The target was a DUF2806 domain-containing protein.

Target sequence: MADLPPPKKESSILSSQEQTLRLARSRGIDGMLTRNSDSTFEQRATFRHLADQAARQRNLEAIMVMASRNCEETAAGGEMDSDWLTRFLQLAEDISMVPMQQLWGRIFAIEIATPGRFSIRALTTLKEMTQREALLFQRI

Starting nanobody, numbered sequentially rather than by an antibody scheme: EVQLVESGGGLVQAGGSLGLSCSASGLTSSILMMGWYRQAPGKQREFVARITPGGDTKYADTVKGRFTISRDNAKNTVYLQMNSLKPEDTAVYYCSSLSIGAKRYWGQGTLVTVSS

Modelled complex:
């Protein structure tokens, strides 16, 4: 036991229990998995909430950067359906893969230029696709 | 009630410099881009420059290397630094913003006159 190098853990091979605990800690849900919790339930709940909101904010901002890059400087100022916009934002905040963020950003830019181009059903369907499925469907 | 207010216009000698600013207030949606357009007497309004929230810029070919667009993220304010001004730059300069709701807003314009 003392023969293992303390500063170099065997990080390439972890038991499934160790992997589960690592994942739970990264998400703030480790309280049921440890003998000695270093945090209260309320602290873990708060950490989880803030981490989730930060991730969603990062996703939306990345998508809006892509959208703004794809908007024509002469884009028409047609009014976007507010229900469409609300639903788009709700769906997009979970999109963390960069190629999918680029696709969702392009979709938003197209809708700004030509409102009504994408239905809410189309957005919901796209959300459920994997990156591979979505890229094959688009046939770049 | 969204308002875009330009300032900084005026009379300047050819070869001179002038800085414009545009403050946005009353915004109800996030801004996708802000920019500048200009309209010379007897001509159509033309694109000059725009900047995105991420800092990406684009310029009309006629102003590249002479004009610089920048922004103050904290104030919803965009600036246009105009150097090496020419009489051909004489125009009313308009600020514009495009929101995520697809609504485009325009300022009242500020006159820039470049004398030879």
């Amino acid at each position: 036991m003392a023969d293992l190098p303390p500063p170099k853990k065997e990080s390439s091979i972890l038991s499934s229990q160790e992997q589960t605990l690592r994942l739970a800690r990264s998400r703030g849900i480790d309280g049921m998995l440890t003998r000695n919790s270093d945090s209260t339930f309320e602290q873990r709940a708060t950490f989880r909430h803030l981490a989730d909101q930060a991730a969603r904010q990062r996703n939306l901002e990345a998508i809006m950067v892509m959208a703004s890059r794809n908007c024509e400087e002469t884009a028409a100022g047609g009014e976007m359906d507010s229900d469409w916009l609300t639903r788009f934002l709700q769906l997009a905040e979970d999109i963390s893969m960069v190629p999918m963020q680029q696709l969702w950003g392009r979709i938003f830019a197209i809708e700004i230029a030509t409102p009504g181009r994408f239905s809410i059903r189309a957005l919901t369907t796209l959300k459920e696709m994997t990156q591979r499925e979505a890229l094959l469907f688009q046939r770049i | 009630e969204v308002q875009l207010v330009e300032s900084g216009g005026g009379l300047v000698q050819a070869g001179g410099s002038l800085g414009l600013s545009c403050s946005a207030s009353g915004l109800t949606s996030s801004i996708l881009m802000m920019g500048w357009y200009r309209q010379a007497p007897g001509k159509q309004r033309e694109f000059v420059a725009r900047i995105t929230p991420g800092g990406d810029t684009k310029y009309a070919d006629t102003v590249k290397g002479r004009f610089t667009i920048s922004r103050d993220n904290a104030k919803n304010t965009v600036y246009l630094q105009m150097n090496s001004l020419k009489p051909e730059d004489t125009a009313v300069y308009y600020c514009s913003s495009l929101s995520i709701g697809a609504k485009r807003y325009w300022g009242q314009g500020t006159l820039v006159t470049v004398s030879s």

All structures and effects on binding described here were computed, so they are plausible estimates and not measurements.

The first mutant, Thr52→His in the binder's CDR2, was predicted to be damaging relative to the starting design. Thr52 had rested against Ser68, on a helix of the target. With histidine there, the nanobody could not be placed reliably, so its new contacts were unknown. An imidazole ring may have been too bulky for a spot so close to the helix. The starting design remained the running best.

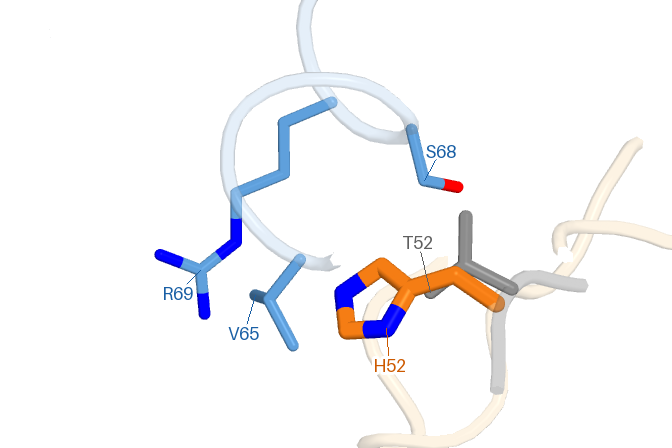
Thr52→His near target Val65, Ser68 and Arg69, with the old side chain in gray, the new one in orange and target residues in blue. Throughout, dashed lines are the polar contacts of just the one model drawn; the text follows the consensus of the predictions, so the two can differ.

Ala102→Ser and Arg104→Ile, made together in CDR3, were predicted to be damaging. Ala102 had packed against target Met80 and Ile112, while Arg104 had hydrogen-bonded to the target backbone at Glu73 and Ala75. No dependable complex emerged. Serine brought a hydroxyl to a nonpolar contact, and isoleucine had no side-chain donor to replace arginine's, so either edit could have been responsible.

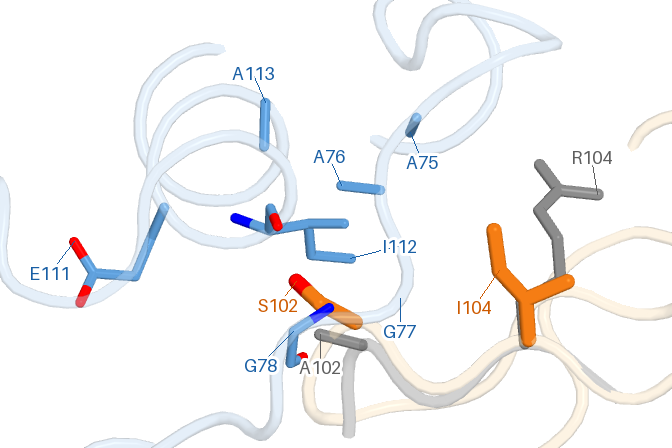
Ala102→Ser and Arg104→Ile, overlaid on the earlier pose, with target Ala75 to Gly78 and Glu111 to Ala113.

For Arg50→Tyr in CDR2, the predicted effect was damaging. Arg50 had only grazed target Ser68, Arg69 and Glu73, and the mutant's position on the target was uncertain, so the contacts did not explain the result. A positive charge near Glu73 may have been useful even without a salt bridge.

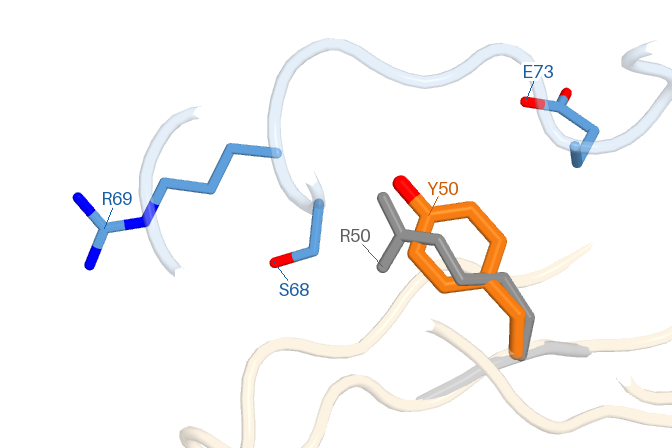
Arg50→Tyr, overlaid on the earlier pose, beside target Ser68, Arg69 and Glu73.

Pairing Leu32→Met in CDR1 with Asp56→Leu in CDR2 was predicted to be damaging. Leu32 had lain against the target's hydrophobic Met64 and Phe108, and Asp56 had formed a salt bridge with target Arg69. The mutant had no well-defined binding mode. Leucine could not keep the charge pair, a plausible cause, although its effect could not be separated from that of the more flexible methionine.

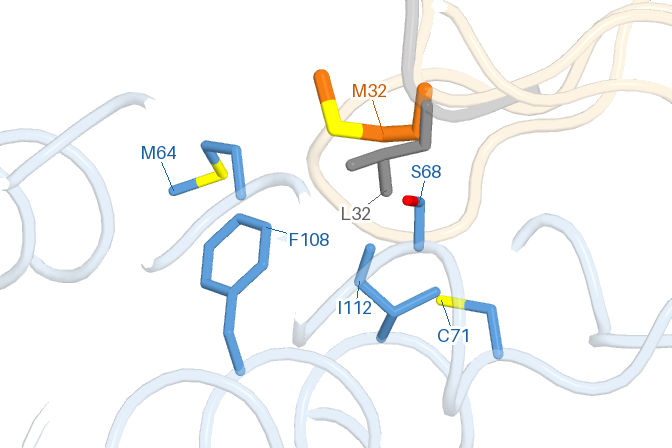
Leu32→Met, superimposed on the earlier pose, among target Met64, Ser68, Cys71, Phe108 and Ile112.

Leu32→Ile, on its own, was predicted to be damaging. Leucine's packing against target Met64 and Phe108 gave way to a complex too uncertain to interpret. Isoleucine has the same size and a similar hydrophobic character but branches nearer the backbone, which suggested that shape mattered at this position.

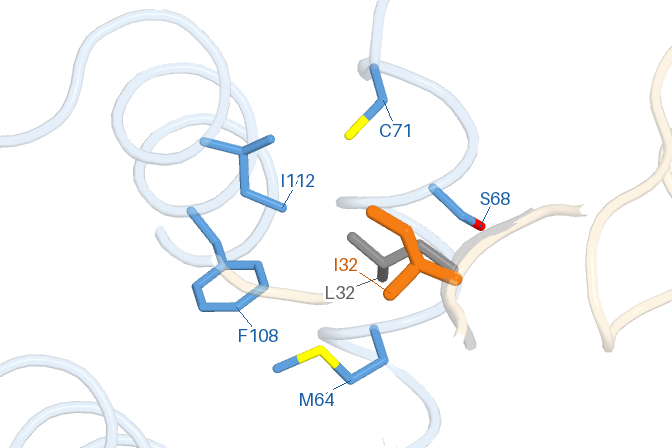
Leu32→Ile, superimposed on the earlier pose, among target Met64, Ser68, Cys71, Phe108 and Ile112.

The CDR3 edit Gly101→Asn was predicted to be advantageous. Gly101 had made a backbone-to-backbone hydrogen bond with target Met80, whereas Asn101 only brushed target Gly78, Met80 and Leu85. Its neighbor in the binder, Ala102, gained a backbone hydrogen bond with target Gly78. The benefit therefore may have come from how CDR3 lay along the target loop, more than from contacts of the amide itself. This mutant became the running best.

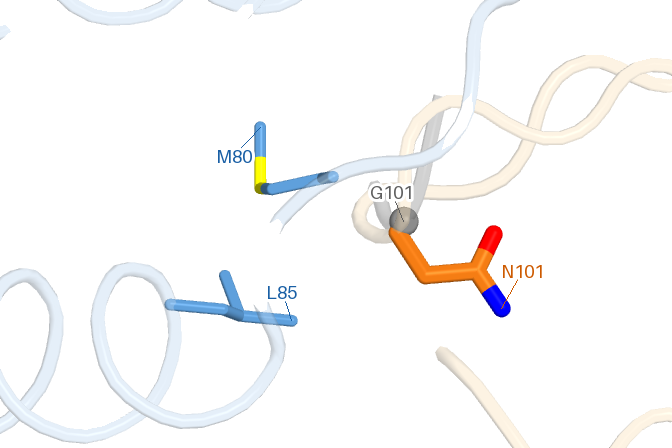
Gly101→Asn beside target Met80 and Leu85.

On that background, Asp56→Arg was predicted to be severely damaging. The aspartate had both packed against target Arg69 and paired with its charge. The mutant could not be docked with any certainty, but the edit would have set one positive side chain against another, probably turning attraction into repulsion.

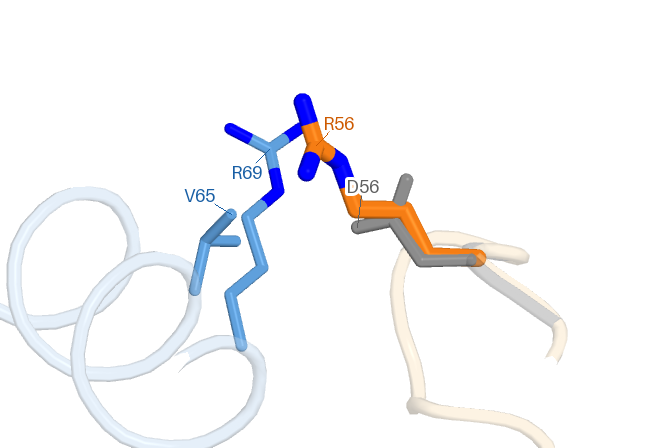
Asp56→Arg, laid onto the earlier pose, with target Val65 and Arg69.

A mutant carrying Lys58→Asn in CDR2 was predicted to be highly damaging. Lys58 had lain along target Glu73 and formed a salt bridge with it. No trustworthy arrangement was found for the mutant. Being shorter and neutral, asparagine presumably lacked both the reach and the charge to engage that glutamate.

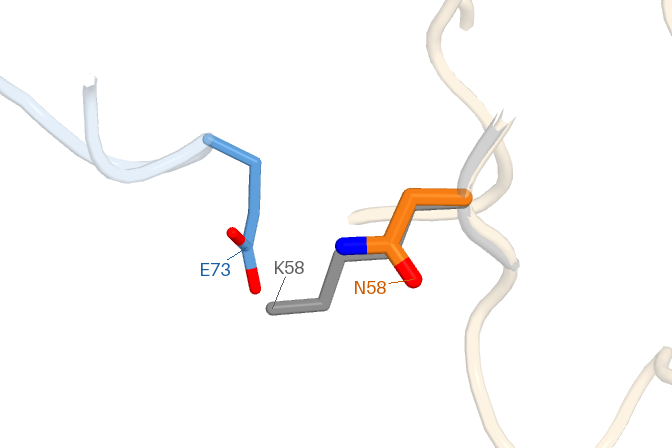
Lys58→Asn, laid onto the earlier pose, with target Glu73.

The prediction for Ile100→Pro in CDR3 was that it would be very damaging. Ile100 had covered Leu85 and Phe108, hydrophobic residues on the target's helices, and the proline's contacts could not be established. Proline offers less nonpolar reach and restricts the backbone, so it may have both uncovered that patch and bent the loop.

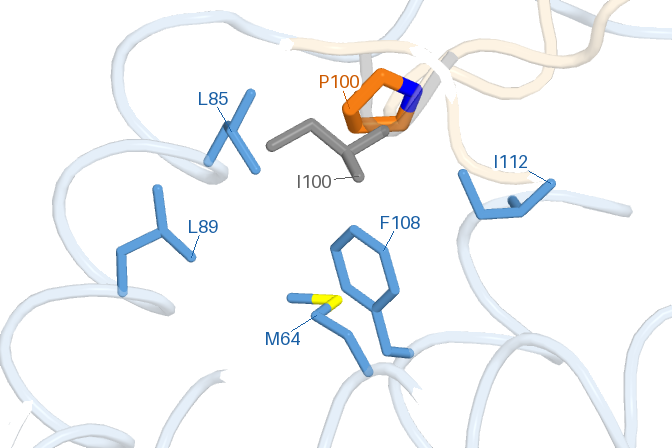
Ile100→Pro, overlaid on the earlier pose, among target Met64, Leu85, Leu89, Phe108 and Ile112.

Together, Asp56→Glu and Ala102→Pro were predicted to be strongly damaging. In the running best, Asp56 paired with target Arg69, and Ala102 bonded to the backbone of target Gly78 while touching target Met80 and Ile112. The mutant's placement was unresolved. Glutamate kept the charge but lengthened the side chain, and proline removed a backbone NH that the bond to Gly78 may have needed. Neither edit was tested alone.

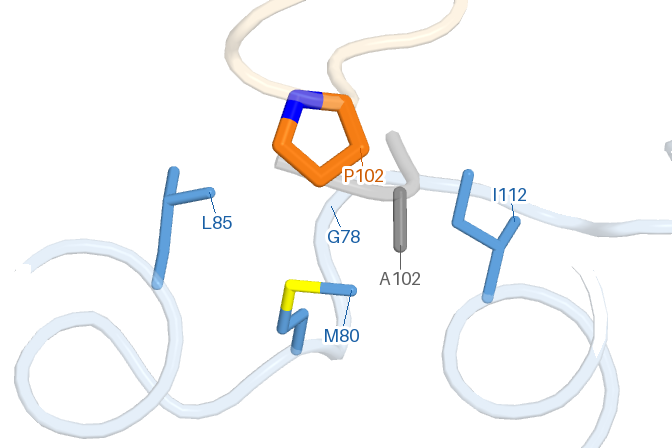
Ala102→Pro near target Gly78, Met80, Leu85 and Ile112.

Ile100→Tyr with Ala102→Ile, both in CDR3, was predicted to be severely damaging. Ile100 had fitted against target Leu85 and Phe108, and Ala102 against target Met80 and Ile112. Both replacements were larger, and no credible complex was obtained. Crowding of an already filled hydrophobic surface was a reasonable inference, though it could not be pinned on either position.

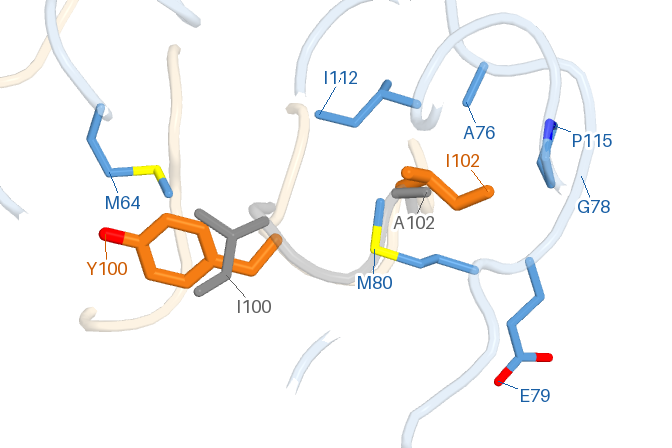
Ile100→Tyr and Ala102→Ile with target residues including Met64, Gly78, Met80 and Ile112.

In CDR2, Pro53→Ile was predicted to be advantageous. Proline had made no consistent contact with the target, whereas isoleucine packed against Met64 and Val65 on the target helix. Elsewhere in the binder, Leu32 shifted its contact from target Ile112 to Met64, and Leu98 picked up target Cys71. A branched hydrocarbon suited this nonpolar stretch of helix, and covering it probably accounted for the gain. Ile53 joined Asn101 in the running best.

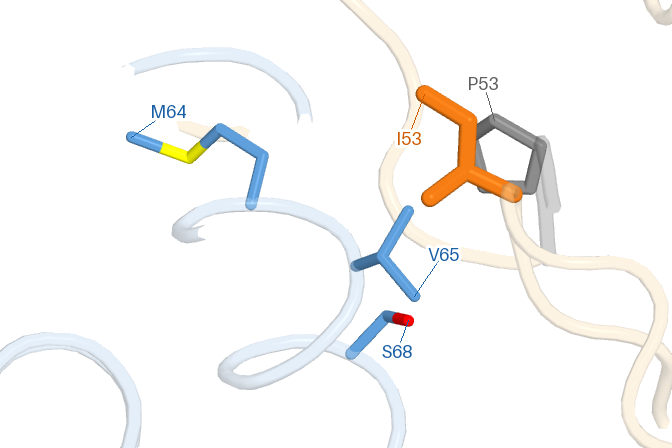
Pro53→Ile beside target Met64, Val65 and Ser68.

The combination of Met33→Tyr in CDR1 and Lys103→Arg in CDR3 was predicted to be advantageous. Tyr33 kept methionine's packing against target Cys71 and added hydrogen bonds to the target backbone at Glu72 and Glu73. Arg103 formed a salt bridge with target Glu79, where lysine had found no lasting partner. The binder's Tyr37 also settled against target Glu73, and its Arg104 against target Ala76. Loops often leave backbone groups free for a partner such as a tyrosine hydroxyl, and arginine's broad charged tip pairs well with a carboxylate. Either edit or both could have supplied the benefit, and both were carried forward.

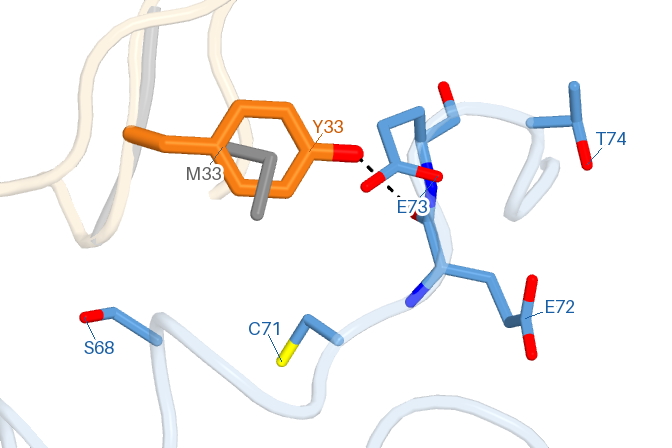
Met33→Tyr with target Ser68 and Cys71 to Thr74.

Ser99→Thr and Asn101→Ser, combined in CDR3, were predicted to be tolerated, with essentially no change from the running best. Binder residue 99 only skimmed target Ile112 as either serine or threonine. By this stage Asn101 showed the backbone hydrogen bond to target Met80 seen earlier with glycine, and Ser101 kept it. A bond between backbones could plausibly accommodate either small polar side chain. The edits were not adopted.

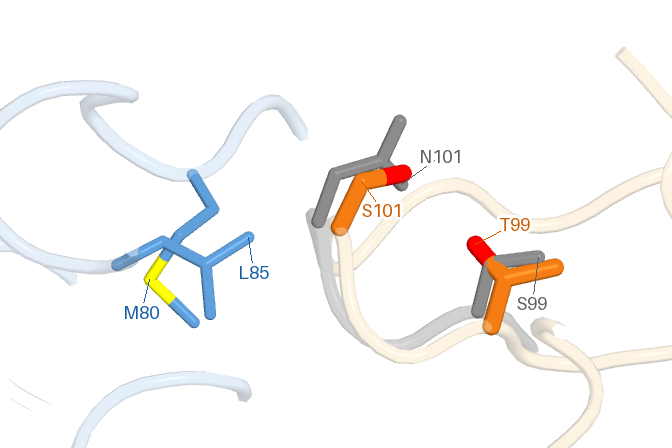
Ser99→Thr and Asn101→Ser with target Met80 and Leu85.

Taken alone, Ser99→Thr was predicted to be tolerated, making no appreciable difference. Contact with target Ile112 remained marginal, so the extra methyl group apparently had little to gain or disturb. Read alongside the previous mutant, this suggested that serine at binder position 101 was also roughly neutral. The running best kept Ser99.

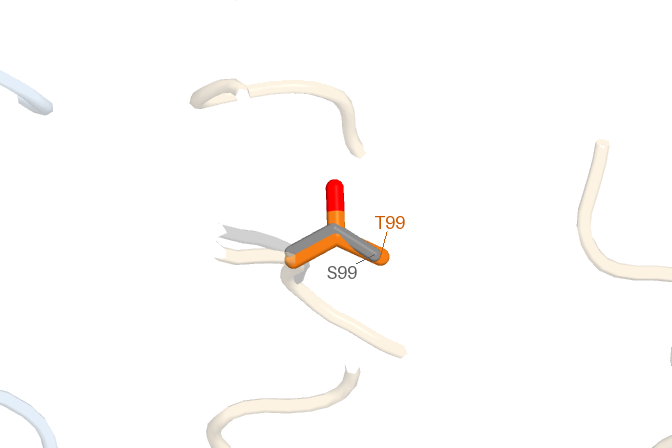
Ser99→Thr, with no target residue near enough to be drawn.

Arg104→Tyr was predicted to be highly damaging. The arginine had hydrogen-bonded to the target backbone at Glu73 and Ala75 and leaned on target Ala76, while the tyrosine mutant had no reliable position. A rigid ring with a single hydroxyl was unlikely to mimic a flexible side chain with several donors. The earlier mutant containing Ile104 fitted this reading, although it had carried a second edit.

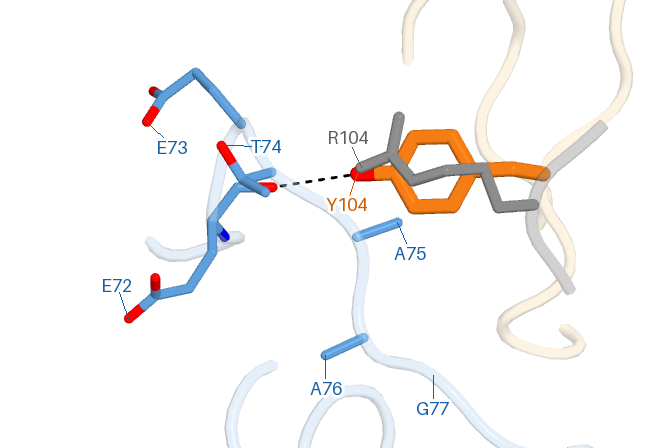
Arg104→Tyr alongside target Glu72 to Gly77.

A mutant with Gly54→Asn in CDR2 and Leu98→Arg in CDR3 was predicted to be strongly damaging. Asn54 packed against target Val65, which glycine had scarcely reached. Arg98 stayed against target Ile112 and hydrogen-bonded to its backbone, but lost leucine's contact with target Cys71. The binder's Tyr37 gave up its hydrogen bond and packing at target Glu73, instead bonding to the backbone of Thr74 and resting on Thr74 and Ala75. Binder Leu32 also lost target Ser68. A long, charged side chain in a nonpolar site may have pushed the interface out of register, but an effect of replacing the flexible glycine could not be excluded. Neither edit was kept.

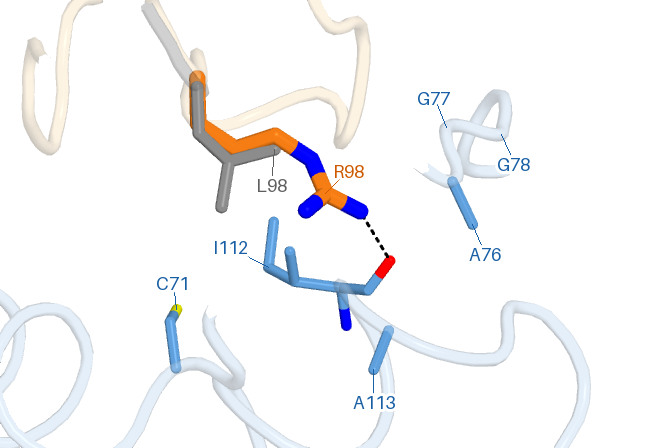
Leu98→Arg among target Cys71, Ala76 to Gly78, Ile112 and Ala113.

The best design overall carried Met33→Tyr, Pro53→Ile, Gly101→Asn and Lys103→Arg. Together these edits were predicted to be highly advantageous over the start, and the interface was modelled with confidence.

Final sequence: EVQLVESGGGLVQAGGSLGLSCSASGLTSSILYMGWYRQAPGKQREFVARITIGGDTKYADTVKGRFTISRDNAKNTVYLQMNSLKPEDTAVYYCSSLSINARRYWGQGTLVTVSS

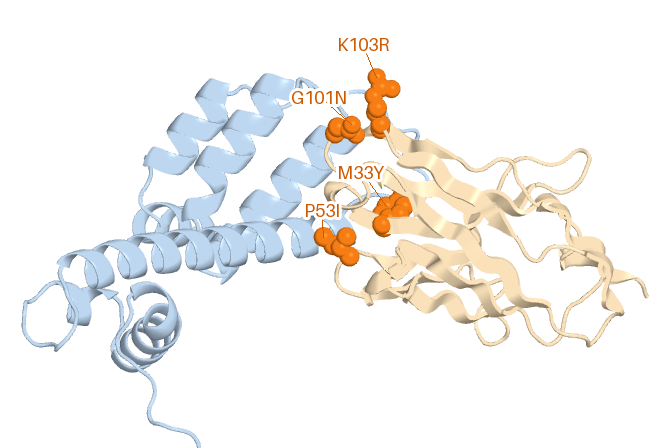
The whole final complex, with the target in pale blue, the binder in pale orange and the side chains that differ from the start as orange spheres.

Against this target's helices, the predictions favored nonpolar side chains of closely matched shape. Binder Leu32 and Ile53 covered the target's Met64 region, Ile100 met target Leu85 and Phe108, and a compact Thr52 sat against target Ser68. Binder Leu98 and the small Ala102 shared target Ile112 and reached loop residues Cys71 and Met80, respectively.

Along the target's loop, the predictions favored hydrogen bonds to the backbone, made by the side chains of binder Tyr33, Tyr37 and Arg104 and by the main chain at positions 101 and 102. Asparagine or serine served at 101. Complementary charges completed the site, with binder Asp56 facing target Arg69, Arg103 facing target Glu79, and Lys58 facing target Glu73, on which the framework's Tyr37 and Phe47 also packed.

The predictions disfavored reversing the charge at binder position 56, removing it at 58, exchanging Arg50 or Arg104 for tyrosine, placing histidine at 52, and even rebranching Leu32. Mutants with proline or extra bulk at 100 and 102, or arginine at 98, also fared poorly, though most of that evidence came from paired edits. The predicted gains came from engaging more of the helix and loop while leaving the existing salt bridges and the main hydrophobic contacts in place.